The target is the DifB protein from Pseudomonadota, or possibly one domain of it.

Target sequence: MSATVKLKHALAKELRKAALAFPETVEDFPWGHNAFKVAGKKAFLFMGEDEKGGWSASMKLPFRNDEALAVKGAQRTEYGLGRAGWITFRFTAKAKPPMPKLIDYLDESWRAVAPKKLSAAFAPPAVPKRRKAT

Starting binder sequence: QLLSLSFEDYKNLDELVEIVKKALEEAIEVLKTVKDPDEKYRKIQEIAKKYGLDSDELAMAIKFMVEKEGSVDKFIEAAAKNPEKYVKTLIPQ

Backbone model:
Amino acid sequence: MSATVKLKHALAKELRKAALAFPETVEDFPWGHNAFKVAGKKAFLFMGEDEKGGWSASMKLPFRNDEALAVKGAQRTEYGLGRAGWITFRFTAKAKPPMPKLIDYLDESWRAVAPKKLSAAFAPPAVPKRRKAT
Amino acid sequence: QLLSLSFEDYKNLDELVEIVKKALEEAIEVLKTVKDPDEKYRKIQEIAKKYGLDSDELAMAIKFMVEKEGSVDKFIEAAAKNPEKYVKTLIPQ
């Protein structure tokens, strides 16, 4: 537990709560940051905070990654992770990001990494058209 | 290789520490020598596969370590002086 990291920003806490509501999701603290893993294996959300109260969230968006870039603070994740479909959202302490949209994106990310049997058993129904997943 | 970094996947802590240390050393060399982000990711992916680690987790961990130090150059310098600091942060709970 020496690496446990508590998110302080209210909106980061809101996104964390949404992430933990997905089936078989556990929080892990690799490298001093928050990772949310389905079935204890694959992360679908990484979060962190900086010293100035800003916070970040990284998600895997195979279908809506171009759309996601329109969110202020979004960029393709560095170190080539963007090629794997990852988007990083960076927010200042005072930013007011569109939380319902981020939570909706979180569903896509969870489904991108969850075992097929698990995600098939968990509604919702409509899957966005695959367009830029690969 | 779909193995993720997990204490339960290794028979003892010393083996996991050594694997993580070697993966970190190789990843630092990639950061020093590779400029193209896509090639950087492919190299990190190869390292992860070589050591039985999850490639997205390894790449993301390196990203966070670089951000914490402020730049790639500062991370490389800090890791050269005290690599055990970063090995510890790579090992799960």

All structures and binding changes here are computational predictions, not measurements.

With Q93D, predicted binding drops sharply. The binder's C-terminal Gln93 rests against the target's Met1, whereas the shorter, negatively charged Asp leaves the complex without a reliable placement. One terminal contact hardly explains so large an effect, and the starting design remains the baseline.

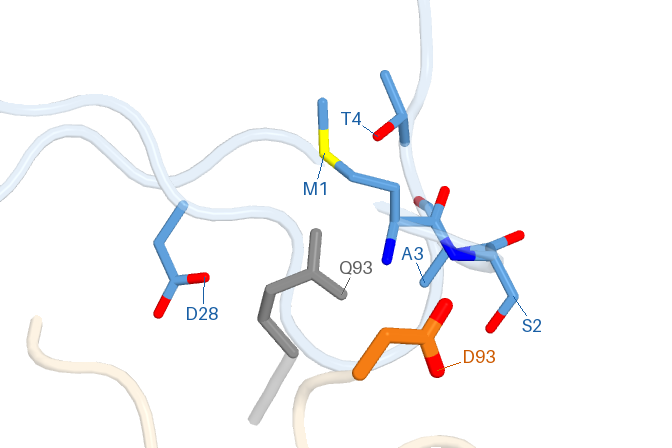
Q93D near the target's Met1 and Asp28, with the mutant laid onto the earlier pose, the old side chain gray, the new one orange and target residues blue. Each close-up shows one of several predicted models, with close polar atoms joined by dashes; the text follows the consensus of the predictions, so the two can differ.

Should the binder carry L2F, Q45E and E57L, its affinity is expected to rise. In the binder's N-terminal loop, Leu2 has no lasting contact, but Phe2 lies against the target's Pro30, Trp31 and Phe46 and hydrogen-bonds through its backbone to Lys37. An aromatic ring suits this nonpolar patch. In helix 3, Leu57 trades Glu57's salt bridge with the target's Lys37 for packing against the same residue. Position 45 in helix 2 stays clear of the target, and the binder's Gln93 leaves Met1. The three mutations share the credit and enter the baseline together.

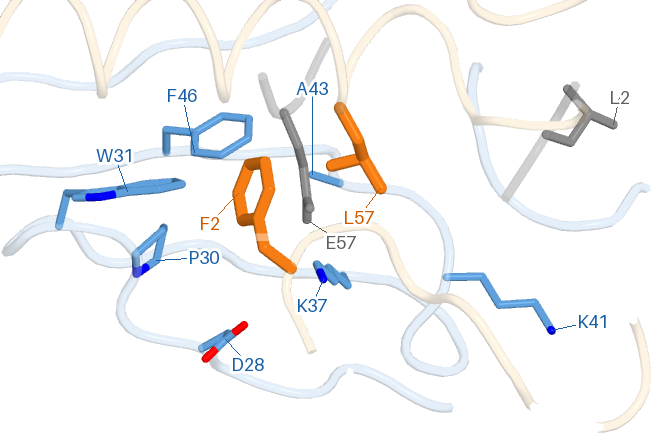
E57L and L2F among the target's Pro30, Trp31, Lys37 and Phe46.

The binder is altered by Q1N, and its modelled grip tightens. Both Gln and Asn at the N-terminus make a backbone hydrogen bond to the target's Lys37, so the contacts do not explain the gain. Asn1 joins the baseline.

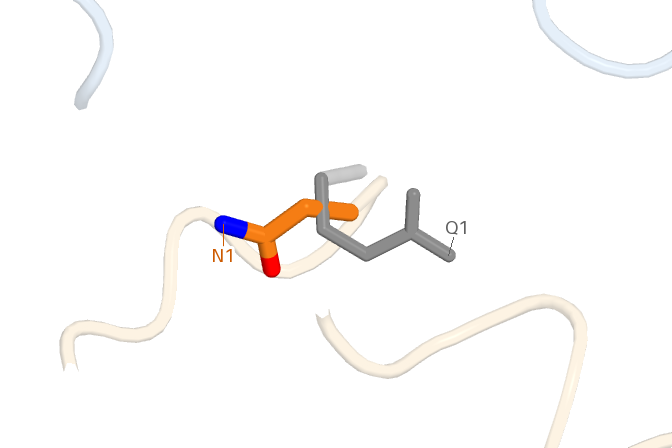
Q1N, with no target residue close enough to be drawn.

For D56Y, K63Y and E67I, all in helix 3, the predicted call is little change in binding. The pose, however, is different. The binder's Asp56 has a salt bridge to the target's Lys60 and a hydrogen bond to Trp86; Tyr56 instead sits among His33, Phe46 and their neighbors, hydrogen-bonding to Ser58 and the Phe46 backbone. Position 63 moves from the target's Thr77, Tyr79 and Leu81 to the surface around Pro30 and Trp31, where Tyr63 hydrogen-bonds to Asp28. Ile67 grazes the target's Lys37, Lys41 and Ala43, whereas Glu67 lies near the like-charged Glu78. This alternative arrangement says little about the individual mutations in the baseline pose, and it is not adopted.

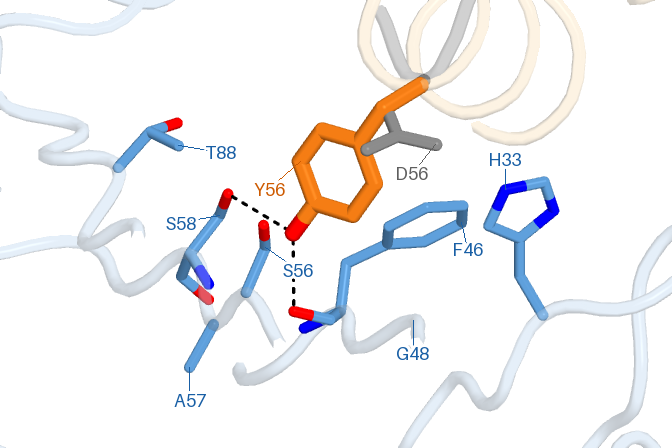
D56Y beside the target's His33, Phe46 and Ser58, with the old binder laid onto the new pose.

The complex with the binder bearing L13Y, R42E and V66A is predicted to be tighter than the baseline's. In helix 2, Arg42 has no stable partner, while Glu42 forms a salt bridge with the target's Arg83, turning a possible repulsion into an attraction. Ala66 in helix 3 still touches the target's Tyr79, and the binder's Val72 now reaches that ring too, perhaps because the smaller Ala makes room. Position 13 in helix 1 remains off the interface. No mutation is isolated here, and all three go into the baseline.

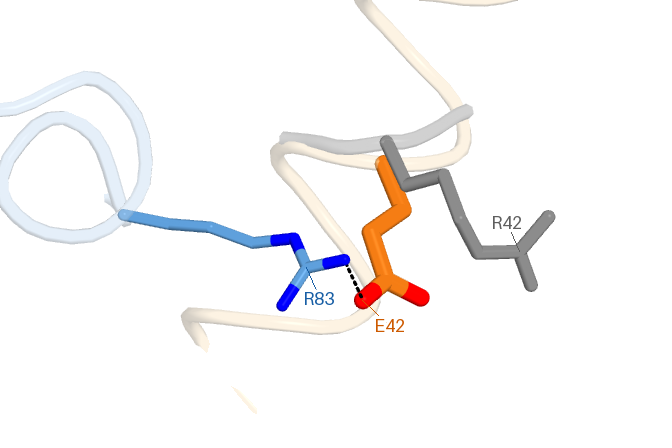
R42E beside the target's Arg83.

The mutant combining D54E, V72L and T89S shows a predicted loss of affinity. In the loop before helix 3, Glu54 still touches the target's Lys42 but lacks Asp54's salt bridge, so keeping the charge does not guarantee the pairing. Leu72 in helix 4 retains the contact with the target's Tyr79. Ser89 in helix 5 only brushes the target's Trp31, where Thr89 packs, and the binder's Lys68 loses that ring. Any of these could contribute, and none is kept.

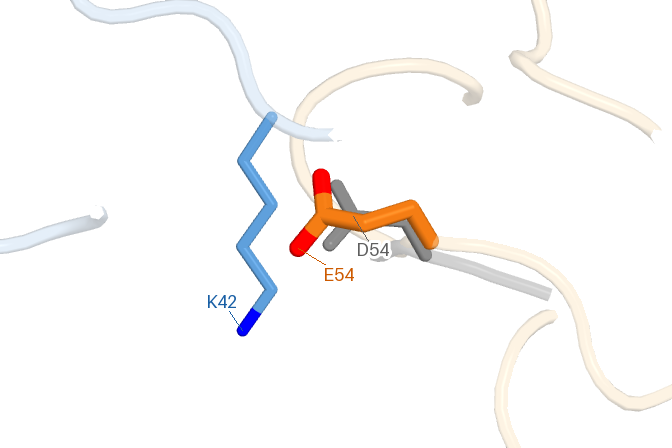
D54E beside the target's Lys42.

With D56N, predicted binding falls steeply. The binder's Asp56 pairs with the target's Lys60 and both packs against and hydrogen-bonds to Trp86. Asn is nearly the same size but neutral, and the mutant yields no trustworthy pose. The charge therefore seems important to this way of docking, and Asp56 stays.

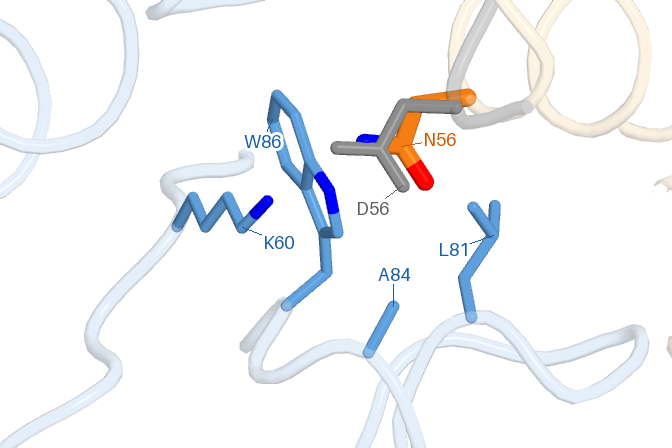
D56N near the target's Lys60, Leu81 and Trp86.

Should the binder carry L3D, L57E and K63S, its affinity is expected to fall a long way. Asp3 lacks even Leu3's faint contact with the target's Lys37. Glu57 does not recover its original salt bridge to that lysine and merely skims Trp31 and the Lys41 to Ala43 stretch. The short Ser63 keeps the target's Tyr79 but loses Thr77. The binder's Asn1 and Phe2 also lose their backbone bonds to Lys37, and Phe2 leaves Pro30. A new salt bridge from the binder's Glu67 to the target's Arg90 apparently cannot make up for this, and the baseline stands.

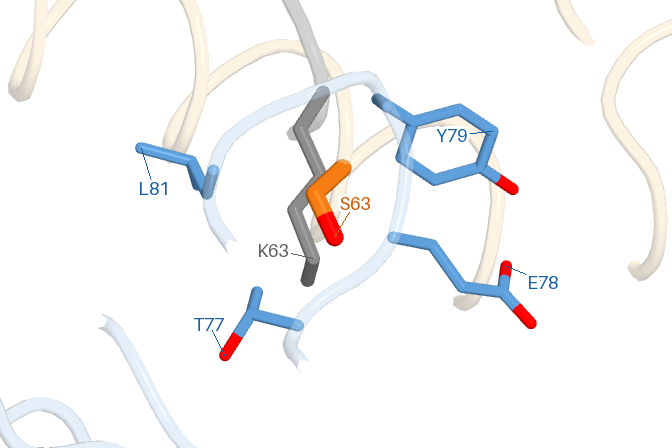
K63S beside the target's Thr77, Glu78, Tyr79 and Leu81.

The binder is altered by L3V, M60S and E67R, and its modelled grip loosens greatly. No dependable pose emerges. In the baseline, Met60 of helix 3 fills a hydrophobic site formed by the target's Phe46, Leu81 and Trp86, which a small polar Ser would leave largely empty. That is the likeliest cause, since Leu3 is marginal and Arg67 should in principle suit the target's nearby Glu78, but the mutations are not separated. All three are dropped.

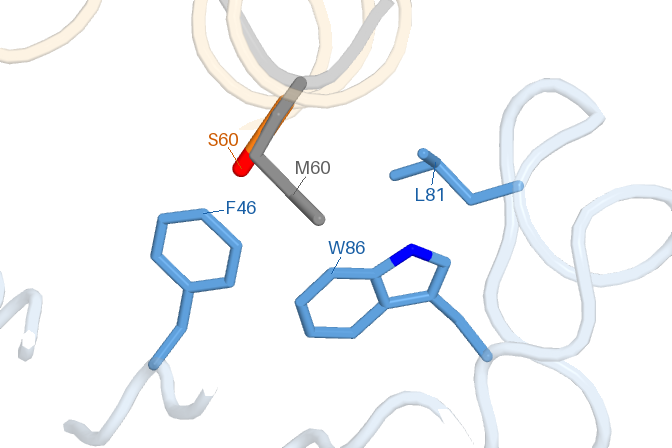
M60S facing the target's Phe46, Leu81 and Trp86.

For N1F, Y41N and M65L, the predicted call is much weaker binding. Phe1 loses the backbone bond to the target's Lys37, and the binder's Ser4 loses its hydrogen bonds to Lys37 and Gly40. In helix 2, Tyr41 covers the target's Gly80, Leu81, Arg83 and Ala84; the smaller Asn41 hydrogen-bonds to the backbone of Tyr79 and Gly80 but gives up Leu81 and Ala84. Leu65 touches the target's Trp31 as Met65 does. Although the binder gains contacts with Tyr79 and Arg83 elsewhere, the detached terminus and lost ring plausibly outweigh them. The baseline is unchanged.

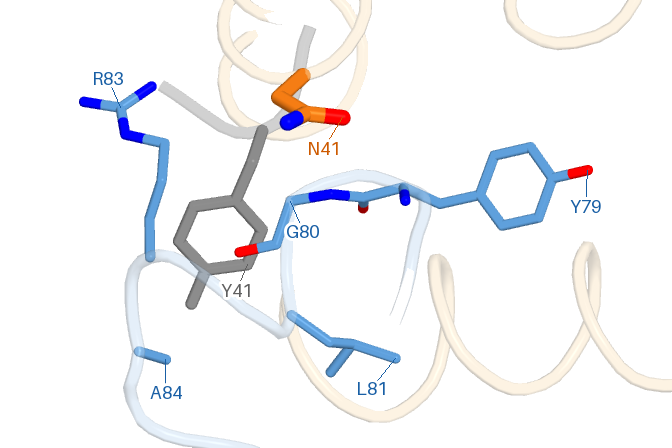
Y41N against the target's Tyr79, Gly80, Leu81, Arg83 and Ala84.

The complex with the binder bearing T89S alone is predicted to be about as tight as the baseline's. Ser89 still packs against the target's Trp31, although the binder's Lys68 no longer does. Neither the Thr methyl group nor the Lys68 contact seems essential, which points the earlier loss toward D54E, V72L or the combination. Thr89 is retained.

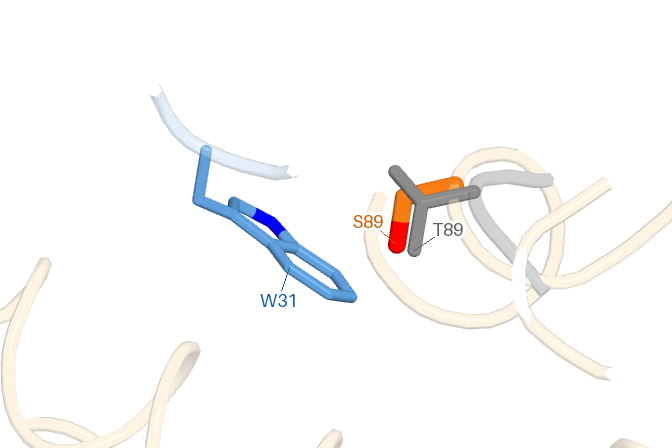
T89S beside the target's Trp31.

Mutant A66Y shows a large predicted loss of affinity. Tyr66 touches the target's Tyr79 just as Ala66 does, but the binder's Val72 loses that ring and Asn1 loses its backbone bond to Lys37. A bulky side chain here probably crowds Tyr79 and disturbs the fit farther away. Ala66 stays.

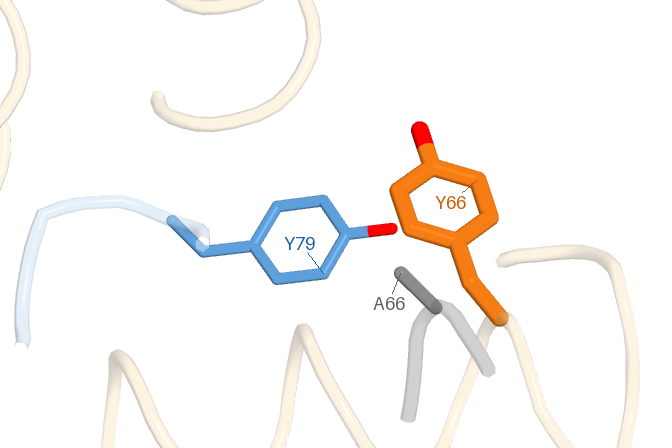
A66Y beside the target's Tyr79.

With A61V, predicted binding goes down. Ala61 in helix 3 sits snugly against the target's Trp31, while the larger Val hardly contacts it. The binder's Phe2, Phe64 and Leu90 all lose Trp31 as well, although Tyr86 gains it and the two phenylalanines find other nearby partners. The branched side chain seems to disrupt the enclosure around the indole ring, and Ala61 is kept.

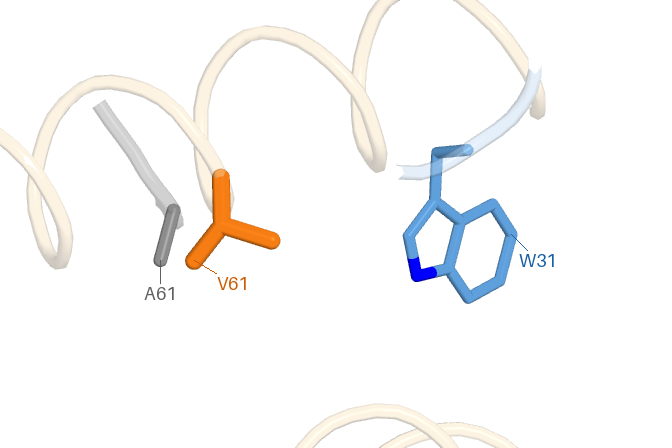
A61V beside the target's Trp31.

Should the binder carry F2L, L57E and F64I, its affinity is expected to drop substantially. Leu2 keeps the target's Pro30 and Trp31 but loses Phe46 and the backbone bond to Lys37. Glu57 again fails to pair with Lys37, and the binder's Ser4 loses its bonds to Lys37 and Gly40. Ile64 preserves Phe64's contacts with the target's Trp31, His33 and Phe46 and adds Pro30. The visible damage thus centers on the two reversions, though a cost from Ile64 cannot be excluded. None carries forward.

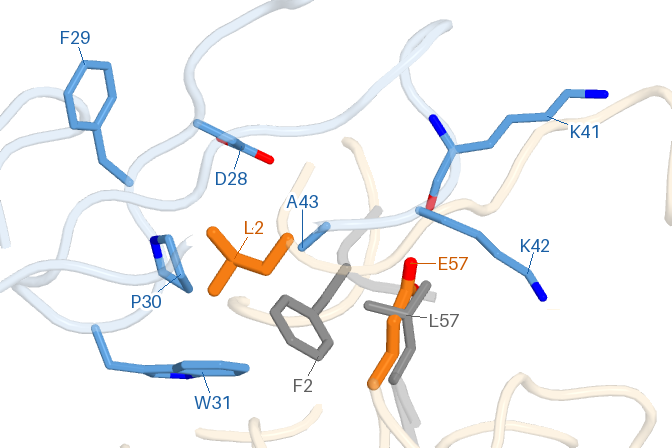
F2L and L57E near the target's Pro30, Trp31, Lys41, Lys42 and Ala43.

The binder is altered by D54S, K63R and A66L, and its modelled grip becomes far looser. Neutral Ser54 forfeits the salt bridge to the target's Lys42. Arg63 adds a hydrogen bond to the target's Ser58 and packing against Leu81, but like Lys63 it places a positive charge near Arg90. Leu66 touches the target's Tyr79 while the binder's Val72 loses it, as with Tyr66. The missing ion pair and the added bulk are both plausible causes, and the baseline holds.

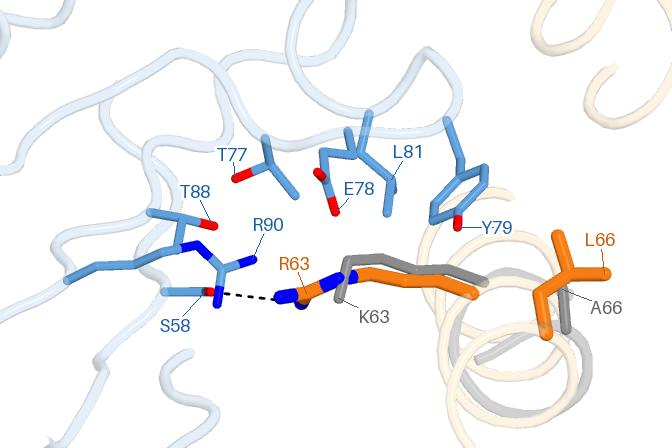
K63R and A66L near the target's Ser58, Thr77, Tyr79, Leu81 and Arg90.

For L57Y, the predicted call is sharply reduced binding. Leu57 packs only against the target's Lys37, whereas Tyr57 also spreads across Pro30, Trp31, Ala35, Ala43 and Phe46. The pose shifts, the binder's Phe2 loses Pro30 and Trp31, and Asn1 loses its bond to Lys37. Tyr57 appears to compete with Phe2 for one patch, so a side chain can touch more of the target while making the interface worse. Leu57 remains.

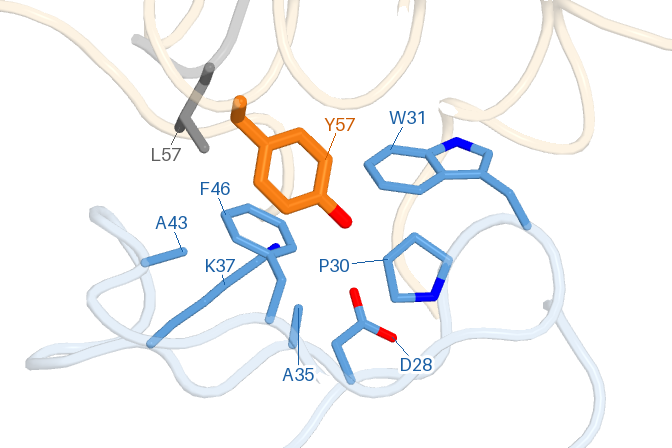
L57Y among the target's Pro30, Trp31, Ala35, Lys37, Ala43 and Phe46.

The complex with the binder bearing D56Q is predicted to be much looser than the baseline's. Gln56 keeps the hydrogen bond to the target's Trp86 and packs against Leu81, but cannot form the salt bridge with Lys60. The binder's Asn1 and Phe2 also lose their backbone bonds to Lys37, while its Glu67 gains a salt bridge to Arg90. Together with D56N, this suggests that hydrogen bonding cannot replace the negative charge in this pose. Asp56 is retained.

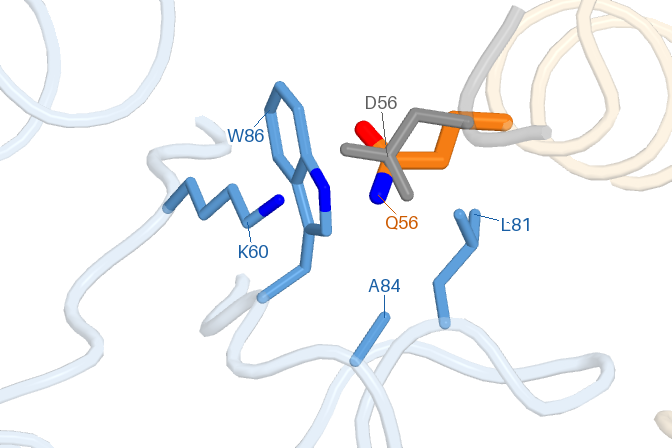
D56Q near the target's Lys60, Leu81 and Trp86.

Mutant F2I shows a predicted loss of affinity. Ile2 keeps the target's Pro30 and Trp31 and the backbone bond to Lys37, but does not reach Phe46, despite Asn1 of the binder picking up a backbone bond to the target's Asp28. Leu2 misses Phe46 too, so the longer aromatic side chain seems needed to span the patch. Phe2 stays.

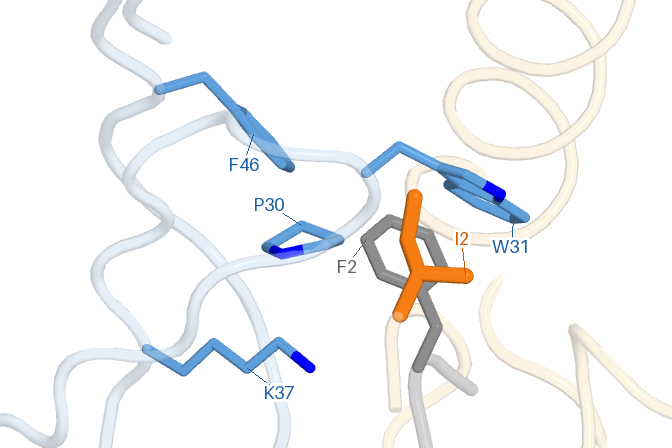
F2I beside the target's Pro30, Trp31, Lys37 and Phe46.

With S4F, Y41M and A66L, predicted binding falls markedly. The binder's Ser4 hydrogen-bonds to the target's Lys37 and to the backbone of Gly40 and Lys41; Phe4 has no hydroxyl and only grazes Gly40. Of Tyr41's partners on the target, Met41 keeps just Gly80. With Leu66, the binder's Val72 once more loses the target's Tyr79, and its Lys68 also leaves Trp31. Each mutation has a plausible cost, and none is adopted.

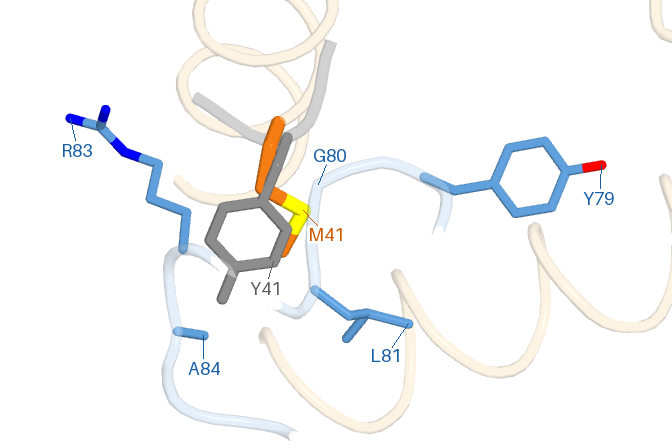
Y41M against the target's Tyr79, Gly80, Leu81, Arg83 and Ala84.

The best design overall carries Q1N, L2F, L13Y, R42E, Q45E, E57L and V66A. It is predicted to bind far better than the starting design, with a confidently modelled interface.

Final binder sequence: NFLSLSFEDYKNYDELVEIVKKALEEAIEVLKTVKDPDEKYEKIEEIAKKYGLDSDLLAMAIKFMAEKEGSVDKFIEAAAKNPEKYVKTLIPQ

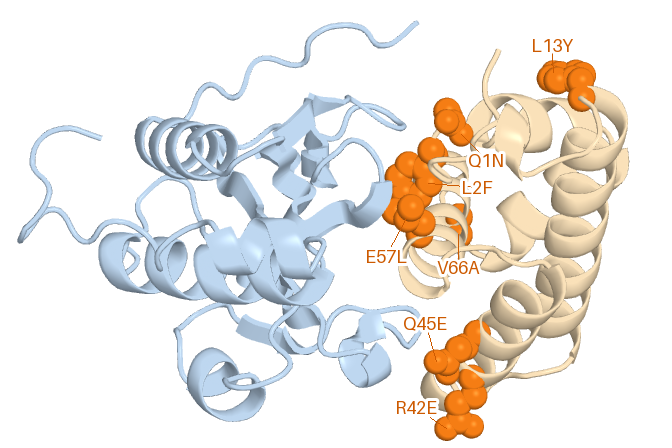
The whole final complex, with the target pale blue, the binder pale orange and side chains that differ from the start as orange spheres.

The predictions favor a binder that encloses the target's Trp31 and covers the hydrophobic surface running through Phe46 to Leu81 and Trp86. On the binder, that means Phe at position 2, a small Ala at 61 and a medium-sized nonpolar Leu at 57, supported by Met60 and Phe64, neither of which is tested alone. Position 89 accepts Thr or Ser. Around the target's Tyr79 to Ala84, the favored arrangement is the broad ring of Tyr41, with Ala66 leaving room for Val72.

Among polar contacts, the clearest predicted preference is for the binder's Asp56 opposite the target's Lys60 and Trp86. Evidence from combined mutations also supports Asp54 opposite the target's Lys42, Glu42 opposite Arg83, and Ser4 bonded to the stretch from Lys37 to Lys41. Asn is preferred to Gln at position 1, for reasons the contacts do not reveal.

In this pose, the predictions argue against neutral amides at binder position 56, added bulk at 61 or 66, Tyr at 57 and aliphatic replacements for Phe2. Asp at 93 also fares badly in the starting design. Many of the weakest mutants detach the binder's N-terminal loop from the target's Lys37, so a new contact elsewhere is unlikely to help if it costs that attachment.